A protein surface that mixes charged and nonpolar side chains poses a chemical problem. Covering its nonpolar parts releases ordered water, but covering a charged group strips away water that must be replaced by a suitable partner. The site studied here, made of helices and a short loop on a helix-turn-helix domain protein from Clostridiaceae, was such a surface, and the binder was a nanobody.

Target sequence: MAWLLLKAASRKTGHPEHRLRQWCKQKKIRFNMAGNRYIINDEWLDEDLEKMALENIKPQNNKNEYGKLRKINA

Starting nanobody: QVQLQESGGGLVQPGGSLRLSCAASGRTSGLRAMGWFRQAPGKGREFVASIGALGLLTDYTDSVKGRFTISRDNAKNTMYLQMNNLKPEDTATYYCARGMLLLGRFIEENVEHWGQGTQVTVSS

Backbone model:
Amino acid sequence: MAWLLLKAASRKTGHPEHRLRQWCKQKKIRFNMAGNRYIINDEWLDEDLEKMALENIKPQNNKNEYGKLRKINA
Amino acid sequence: QVQLQESGGGLVQPGGSLRLSCAASGRTSGLRAMGWFRQAPGKGREFVASIGALGLLTDYTDSVKGRFTISRDNAKNTMYLQMNNLKPEDTATYYCARGMLLLGRFIEENVEHWGQGTQVTVSS
């Protein structure tokens, strides 16, 4: 188990830090705070990102297009 | 300290089927994406298929789409690759891999643990 600063999480996932921070603020990614810095648990990060991708490719009027990169086998 | 053990490889005729399994053991902290890479003799290792930690997100290289199906059973810490309509060009050593996705893709650089590989040979 490792808690990642946004820079490390960005390097591992390819998502920009500002996007990861935004998703934390929107409660889409679980996180904690170390002082005033965001930290993300690497055990949960892929899970949370996968849940968001599922929501983006559901048949809804959602303008986020990130789900175009993956198909869901649910 | 995660160990990955592949099984299900073998020799099969063109058009045949095989099911590969990859059992994860050891101290697994949290769920991870898993996938299969393959390497034919004299070639680089290439991505075949991946499945997200929850089993909801899958990806395939173009040459196997419609023929291969990846799945996982998290209660058994096991991932599967059903390979149908096998062709001679599918002949390779297949490696199980476990790691994190990069923008939803499973790349070798993000692999944390590798299996030792299982041979799949498609020949008359």
């Amino acid at each position: 188990m490792a808690w990642l600063l946004l820079k490390a999480a960005s390097r591992k996932t390819g998502h920009p830090e500002h996007r990861l921070r935004q998703w934390c603020k929107q409660k889409k990614i679980r996180f904690n705070m170390a002082g005033n810095r965001y930290i993300i648990n690497d055990e949960w990060l892929d899970e949370d990102l996968e849940k968001m991708a599922l929501e983006n490719i559901k048949p809804q009027n959602n303008k986020n297009e990130y789900g175009k990169l993956r198909k869901i086998n649910a | 300290q995660v160990q990955l053990q592949e099984s299900g490889g073998g020799l099969v005729q063109p058009g045949g089927s095989l099911r590969l399994s990859c059992a994860a053991s050891g101290r697994t902290s949290g769920l991870r994406a898993m996938g299969w890479f393959r390497q034919a003799p004299g070639k680089g290792r290439e991505f075949v298929a991946s499945i997200g930690a929850l089993g909801l997100l899958t990806d395939y290289t173009d040459s196997v789409k419609g023929r291969f199906t990846i799945s996982r059973d998290n209660a058994k810490n096991t991932m599967y690759l059903q390979m149908n309509n096998l062709k001679p060009e599918d002949t390779a050593t297949y490696y199980c891999a476990r790691g994190m996705l990069l923008l939803g893709r499973f790349i070798e650089e993000n692999v944390e643990h590798w299996g030792q590989g299982t041979q799949v040979t498609v020949s008359s």

All structures, and all verdicts on whether a mutation helped or hindered binding, came from computation rather than measurement. Numbering is sequential along each chain, without an antibody scheme. Each trial altered the parent sequence, meaning the best design up to then. The starting nanobody could not be placed reliably on the target.

## Trial 1: L57F

With L57F in CDR2, the design came out level with the parent sequence in the prediction. The new phenylalanine lay against target E50, A53, L54 and I57, and its backbone hydrogen-bonded to E50. These plausible contacts brought no advantage, and the mutation was dropped.

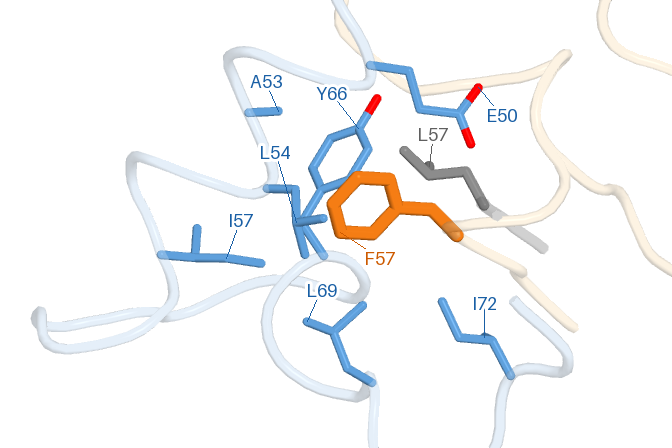
L57F near target E50, A53, L54 and I57, with the old side chain gray, the new one orange and target residues blue. Each close-up shows one of several predicted models, with close polar atoms joined by dashes; some don't hold up in repeat predictions, and the text doesn't count them.

## Trial 2: L56F and G104F

L56F in CDR2 and G104F in CDR3 made the modelled interaction far stronger. A definite pose emerged, with F56 resting on target L54 and hydrogen-bonding through its backbone to E50 and R70. F104 met target H15, L49, A53 and I72. The rings probably buried nonpolar surface, although their contributions could not be separated. Both entered the parent sequence.

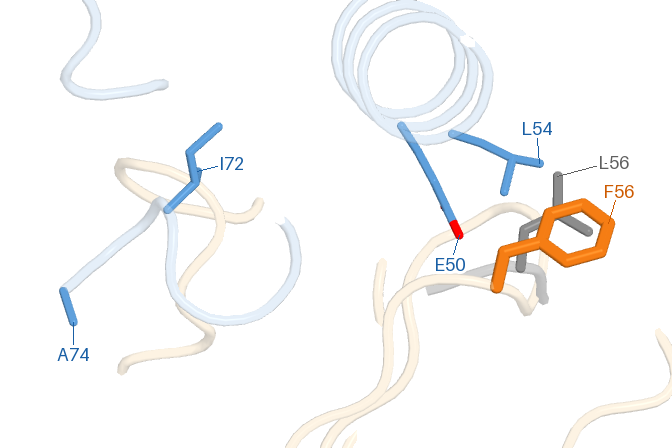
L56F with target E50, L54, I72 and A74.

## Trial 3: G30N

G30N in CDR1 was expected to give a weaker binder. Asparagine settled against target E43, which glycine had only grazed, and binder L57 reached target A53, but binder S29 lost E43. The loop may have needed glycine's flexibility more than an extra side chain, and G30 stayed.

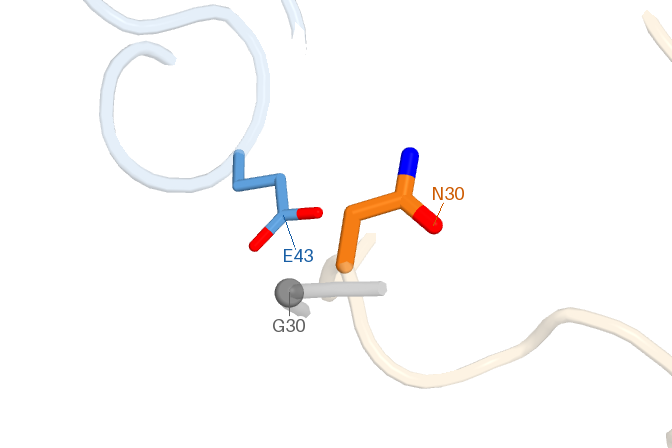
G30N beside target E43.

## Trial 4: L57F and T58A

Together, L57F and T58A in CDR2 left predicted binding essentially unchanged. F57 gave up leucine's backbone hydrogen bond to target E50 but spread across A53, L54, I57 and the L69–K71 stretch. A58 formed a backbone hydrogen bond with target R70 and touched I72, where threonine had made no lasting contact. The wider footprint earned nothing, and neither mutation was kept.

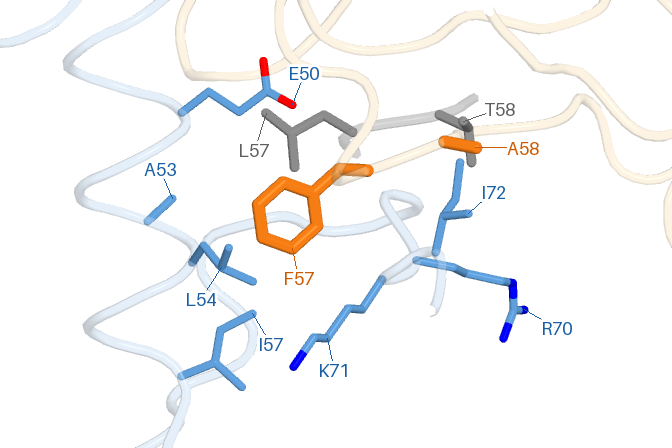
L57F and T58A with target E50, A53, L54, I57, R70 and I72.

## Trial 5: F56H and R105A

The variant with F56H in CDR2 and R105A in CDR3 came out behind in the prediction. Histidine kept the contacts with target E50 and L54 but lost the backbone bond to R70, which instead formed a salt bridge with binder D59. Position 105 lost its faint contact with target A74. A more polar ring may have suited the target's leucine less well, though either mutation could have been responsible. Both were discarded.

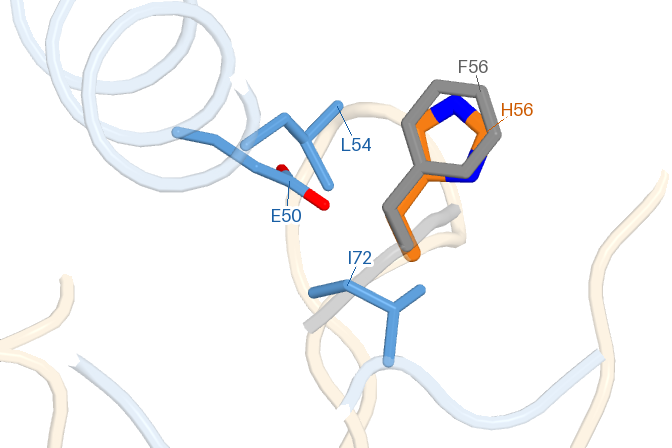
F56H with target E50, L54 and I72.

## Trial 6: R32S and F104M

R32S in CDR1 with F104M in CDR3 made the modelled interaction far weaker, leaving no reliable pose. R32 had formed a salt bridge with target D42 and a hydrogen bond to its backbone, while F104 had covered the patch around H15 and L49. Serine lacks arginine's charge and reach, and methionine lacks a flat ring, so either loss could have mattered. The parent sequence stood.

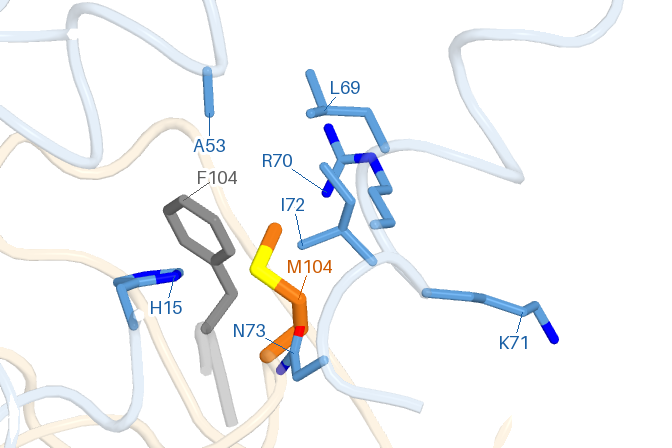
F104M, with the variant laid onto the earlier pose, near target H15, A53 and I72.

## Trial 7: R32G and L57P

Combining R32G in CDR1 with L57P in CDR2 put the design far behind in the prediction, again without a dependable pose. Glycine removed the charged partner of target D42. Proline, which has no amide hydrogen and restricts the backbone, may have disrupted the hydrogen bond between binder L57 and target E50. Neither was retained.

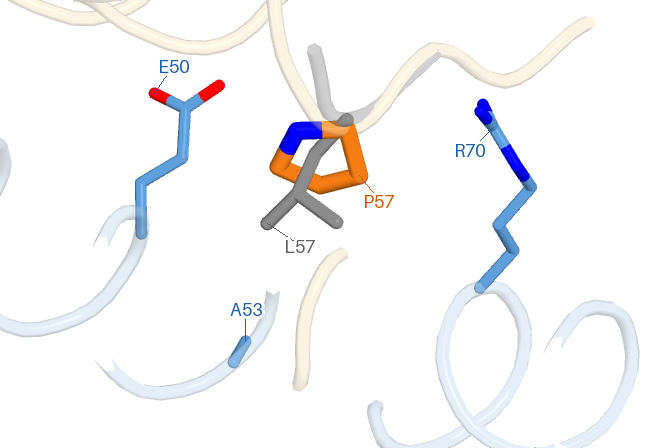
L57P, with the variant laid onto the earlier pose, near target E50, A53 and R70.

## Trial 8: L31P and G55I

L31P in CDR1 and G55I in CDR2 were expected to yield a much weaker binder, and its position became uncertain. L31 had only brushed target E43, D46 and E47, while the G55 backbone had bonded to E50. Proline and branched isoleucine both limit backbone conformations and may have distorted these loops. The pair was rejected.

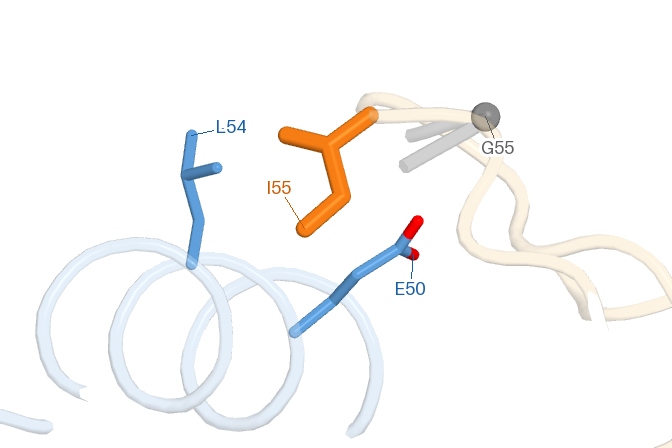
G55I with target E50 and L54.

## Trial 9: L103H and N110Q

With L103H and N110Q in CDR3, the modelled interaction got weaker. H103 kept the backbone bond to target T13 and the contact with H15, but left G14. Q110 bonded to the target K12 backbone as asparagine had. Elsewhere, binder S29 lost E43 and binder A33 lost its backbone bond to D46, suggesting that the disturbance reached CDR1. Both mutations were set aside.

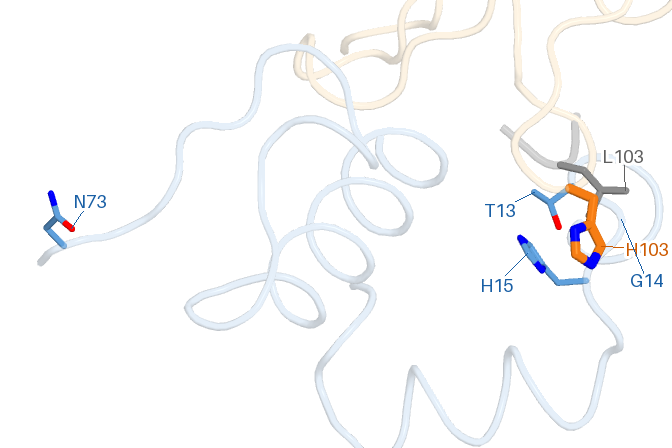
L103H with target T13, G14 and H15.

## Trial 10: L54F and L57I

The CDR2 pair L54F and L57I came out far behind in the prediction and was dropped. Like the leucines before them, binder F54 lay against target E47, E50 and K51, and binder I57 against E50, with both backbone bonds to E50 intact. Binder L31 even gained a bond to E47. The contacts did not explain the decline.

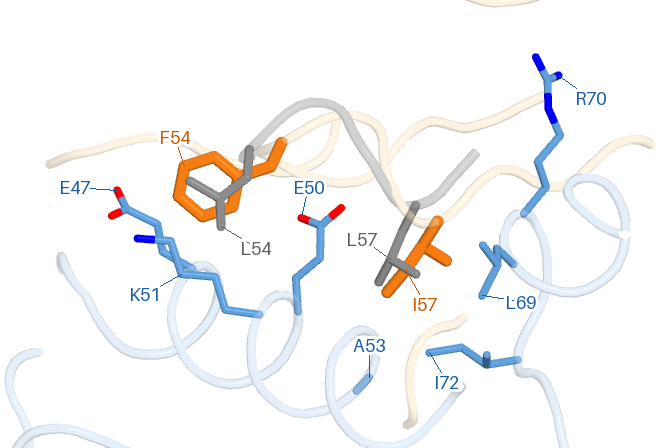
L54F and L57I with target E47, E50, K51 and A53.

## Trial 11: L103N

On its own, L103N in CDR3 weakened the modelled interaction. Asparagine preserved the backbone bond to target T13 and the contact with G14, but lost H15. Leucine, which was retained, had covered both G14 and H15, whereas histidine and asparagine each covered only part. Its nonpolar shape probably fitted this loop better.

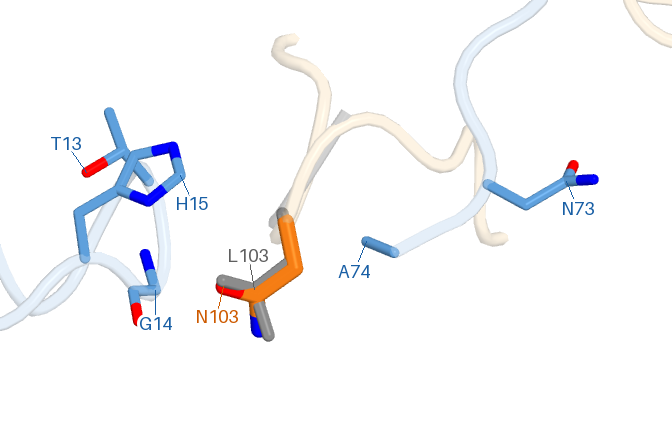
L103N with target T13, G14 and H15.

## Trial 12: L102F

L102F in CDR3 came out ahead in the prediction and joined the parent sequence. Phenylalanine touched the same target residues as leucine, T13 and G14, while binder S29 lost contact with E43. Glycine leaves the target backbone exposed, and a flat ring may have covered it more fully.

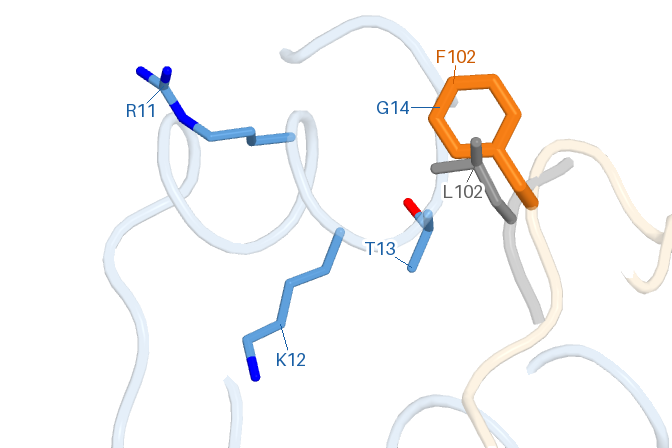
L102F with target R11, K12, T13 and G14.

## Trial 13: L101V

A weaker binder was expected from L101V in CDR3. Valine kept the backbone bond to target D46, and binder S29, L57 and F104 gained contacts with target E43, L54 and M52, respectively. However, binder G55 lost its bond to E50. Branching next to the backbone may have shifted how the loops sat, and leucine stayed.

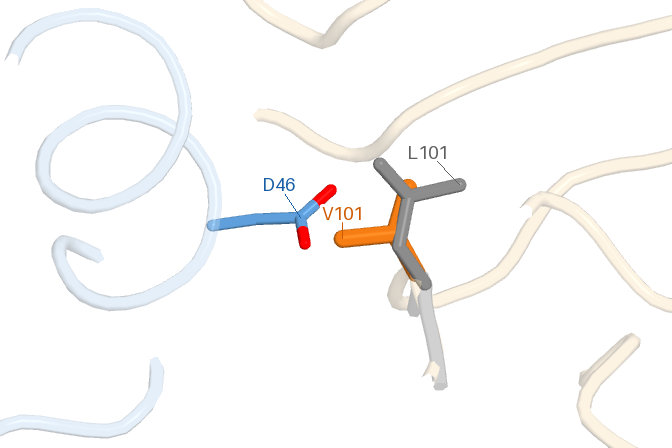
L101V beside target D46.

## Trial 14: L54I and L101I

L54I in CDR2 and L101I in CDR3 left the modelled interaction much weaker. Binder I54 still met target E47, E50 and K51, and the backbone bonds to E50 and D46 survived, so the contacts offered no explanation. Isoleucine branches next to the backbone as valine does, which might have hurt position 101 again. Neither was carried forward.

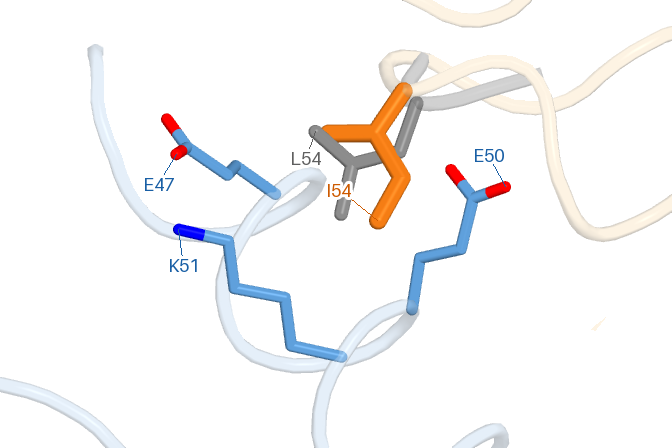
L54I with target E47, E50 and K51.

## Trial 15: F56L and L103G

Reverting CDR2 with F56L while making L103G in CDR3 put the design far behind in the prediction. L56 still reached target L54 and E50. G103 kept its backbone bond to T13 but had no side chain to cover G14 and H15, and binder G55 lost its bond to E50. This fitted the earlier preference for L103 without isolating it. Both changes were discarded.

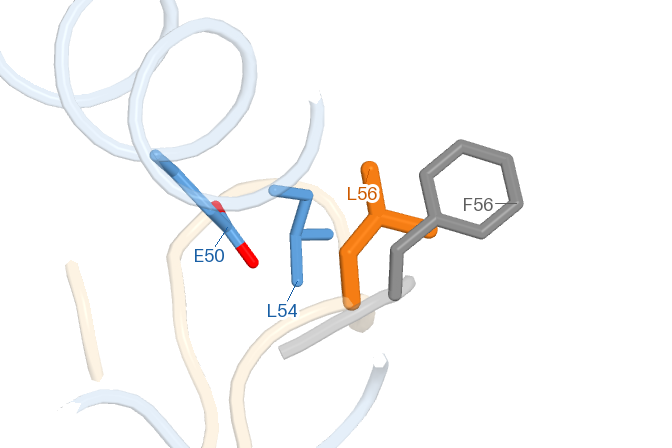
F56L with target E50 and L54.

## Trial 16: A33H and L54H

A33H in CDR1 with L54H in CDR2 was expected to make a stronger binder. H33 kept alanine's backbone bond to target D46, added a side-chain bond to it, and lay against D46 and E50. H54 gave up leucine's packing against E50 and K51 but hydrogen-bonded to E47. The pose shifted, bringing binder L31, L57 and L101 against target E47, L54 and L49, respectively, while G55 lost its bond to E50. The histidines plausibly replaced water around the carboxylates, and both entered the parent sequence.

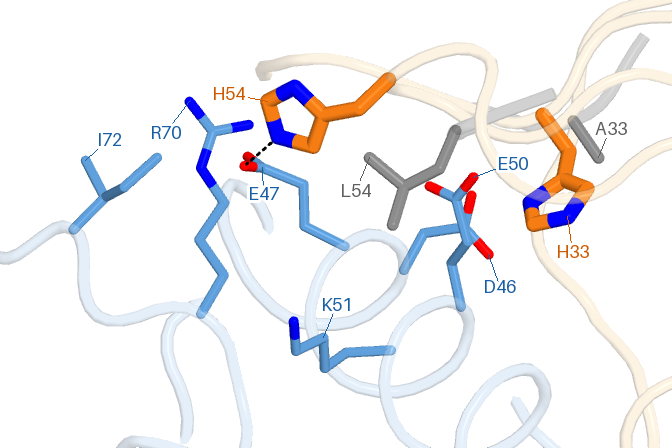
L54H and A33H with target D46, E47, E50 and K51.

## Trial 17: S29L and E112D

After S29L in CDR1 and E112D in CDR3, the modelled interaction got far weaker. S29 had grazed target D42 and E43, and E112 had grazed K12, but neither replacement held a contact. The pose moved, binder L31 slid from E47 to E43, and H54 lost its backbone bond to E50. These peripheral residues may have helped align the loops, and both originals stayed.

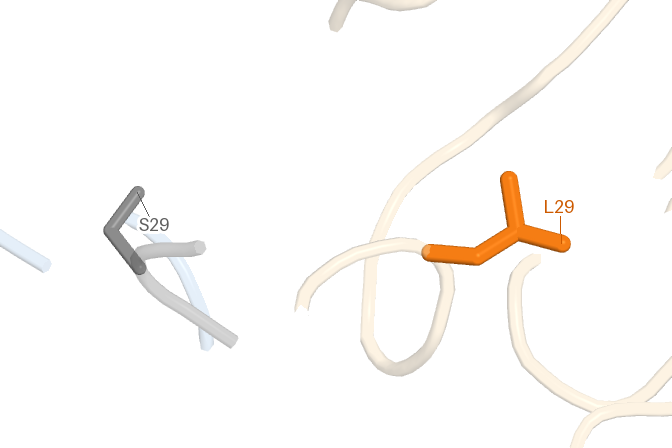
S29L, with the old binder laid onto the new pose and no target residue near enough to draw.

## Trial 18: H54K and M100R

H54K in CDR2 with M100R in CDR3 came out far behind in the prediction. Lysine lost the bond to target E47 and merely skimmed E50. Arginine formed salt bridges with D42 and D46, but abandoned methionine's contacts with L45 and L49 and brought positive charge near target K12. In the shifted pose, binder R32 gained a salt bridge to D46 but lost its bond to the D42 backbone, and H33 lost its backbone bond to D46. The new ion pairs apparently could not repay these losses, and the pair was rejected.

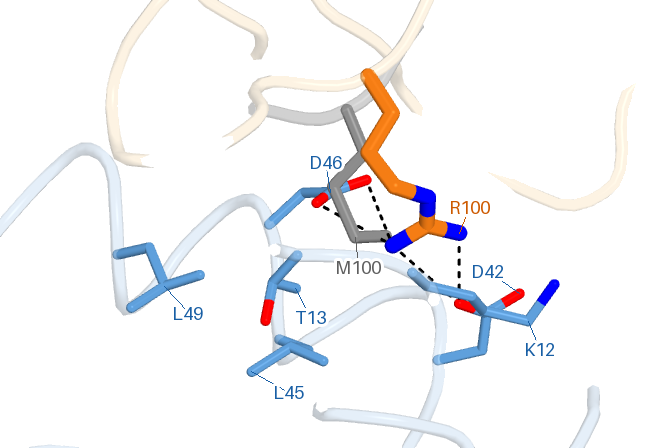
M100R with target K12, D42, L45, D46 and L49.

## The design and its site

The best design carried A33H, L54H, L56F, L102F and G104F. It came out far ahead of the start in the prediction, with a confidently modelled interface.

Final nanobody: QVQLQESGGGLVQPGGSLRLSCAASGRTSGLRHMGWFRQAPGKGREFVASIGAHGFLTDYTDSVKGRFTISRDNAKNTMYLQMNNLKPEDTATYYCARGMLFLFRFIEENVEHWGQGTQVTVSS

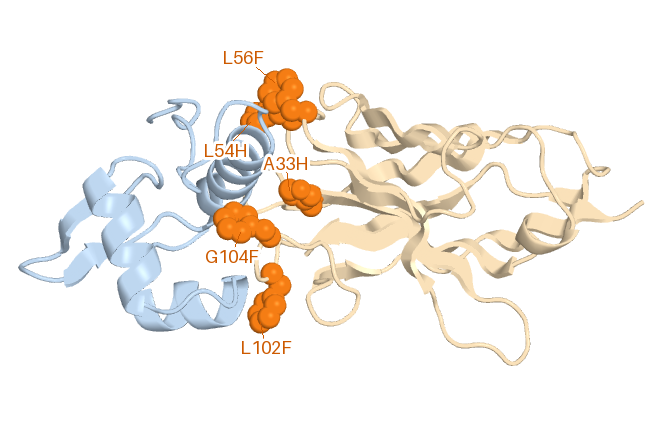
The whole final complex, with the target pale blue, the binder pale orange and side chains that differ from the start as orange spheres.

Along the target's acidic helix, the predictions favored well-placed hydrogen bonds: binder R32 at D42, H33 at D46 and H54 at E47. Backbone groups mattered too, with binder positions 53, 54, 56 and 57 bonding to target E50, and 33 and 101 to D46.

Beside these acids, they favored nonpolar cover. Binder M100 lay over target L45 and L49, F104 over H15, W23, L49 and M52, and F56 over L54. The target's T13–H15 loop suited an aromatic ring at binder position 102 and leucine at 103. The evidence was clearest for these last two, since many other preferences rested on paired mutations.

The predictions disfavored polar residues or glycine at binder position 103, branching next to the backbone at 101 and asparagine at 30. Pairs that introduced proline, removed R32 or added positive charge at 54 and 100 also fared poorly. They favored keeping the backbone bonds and nonpolar fit intact over simply adding contacts or charge.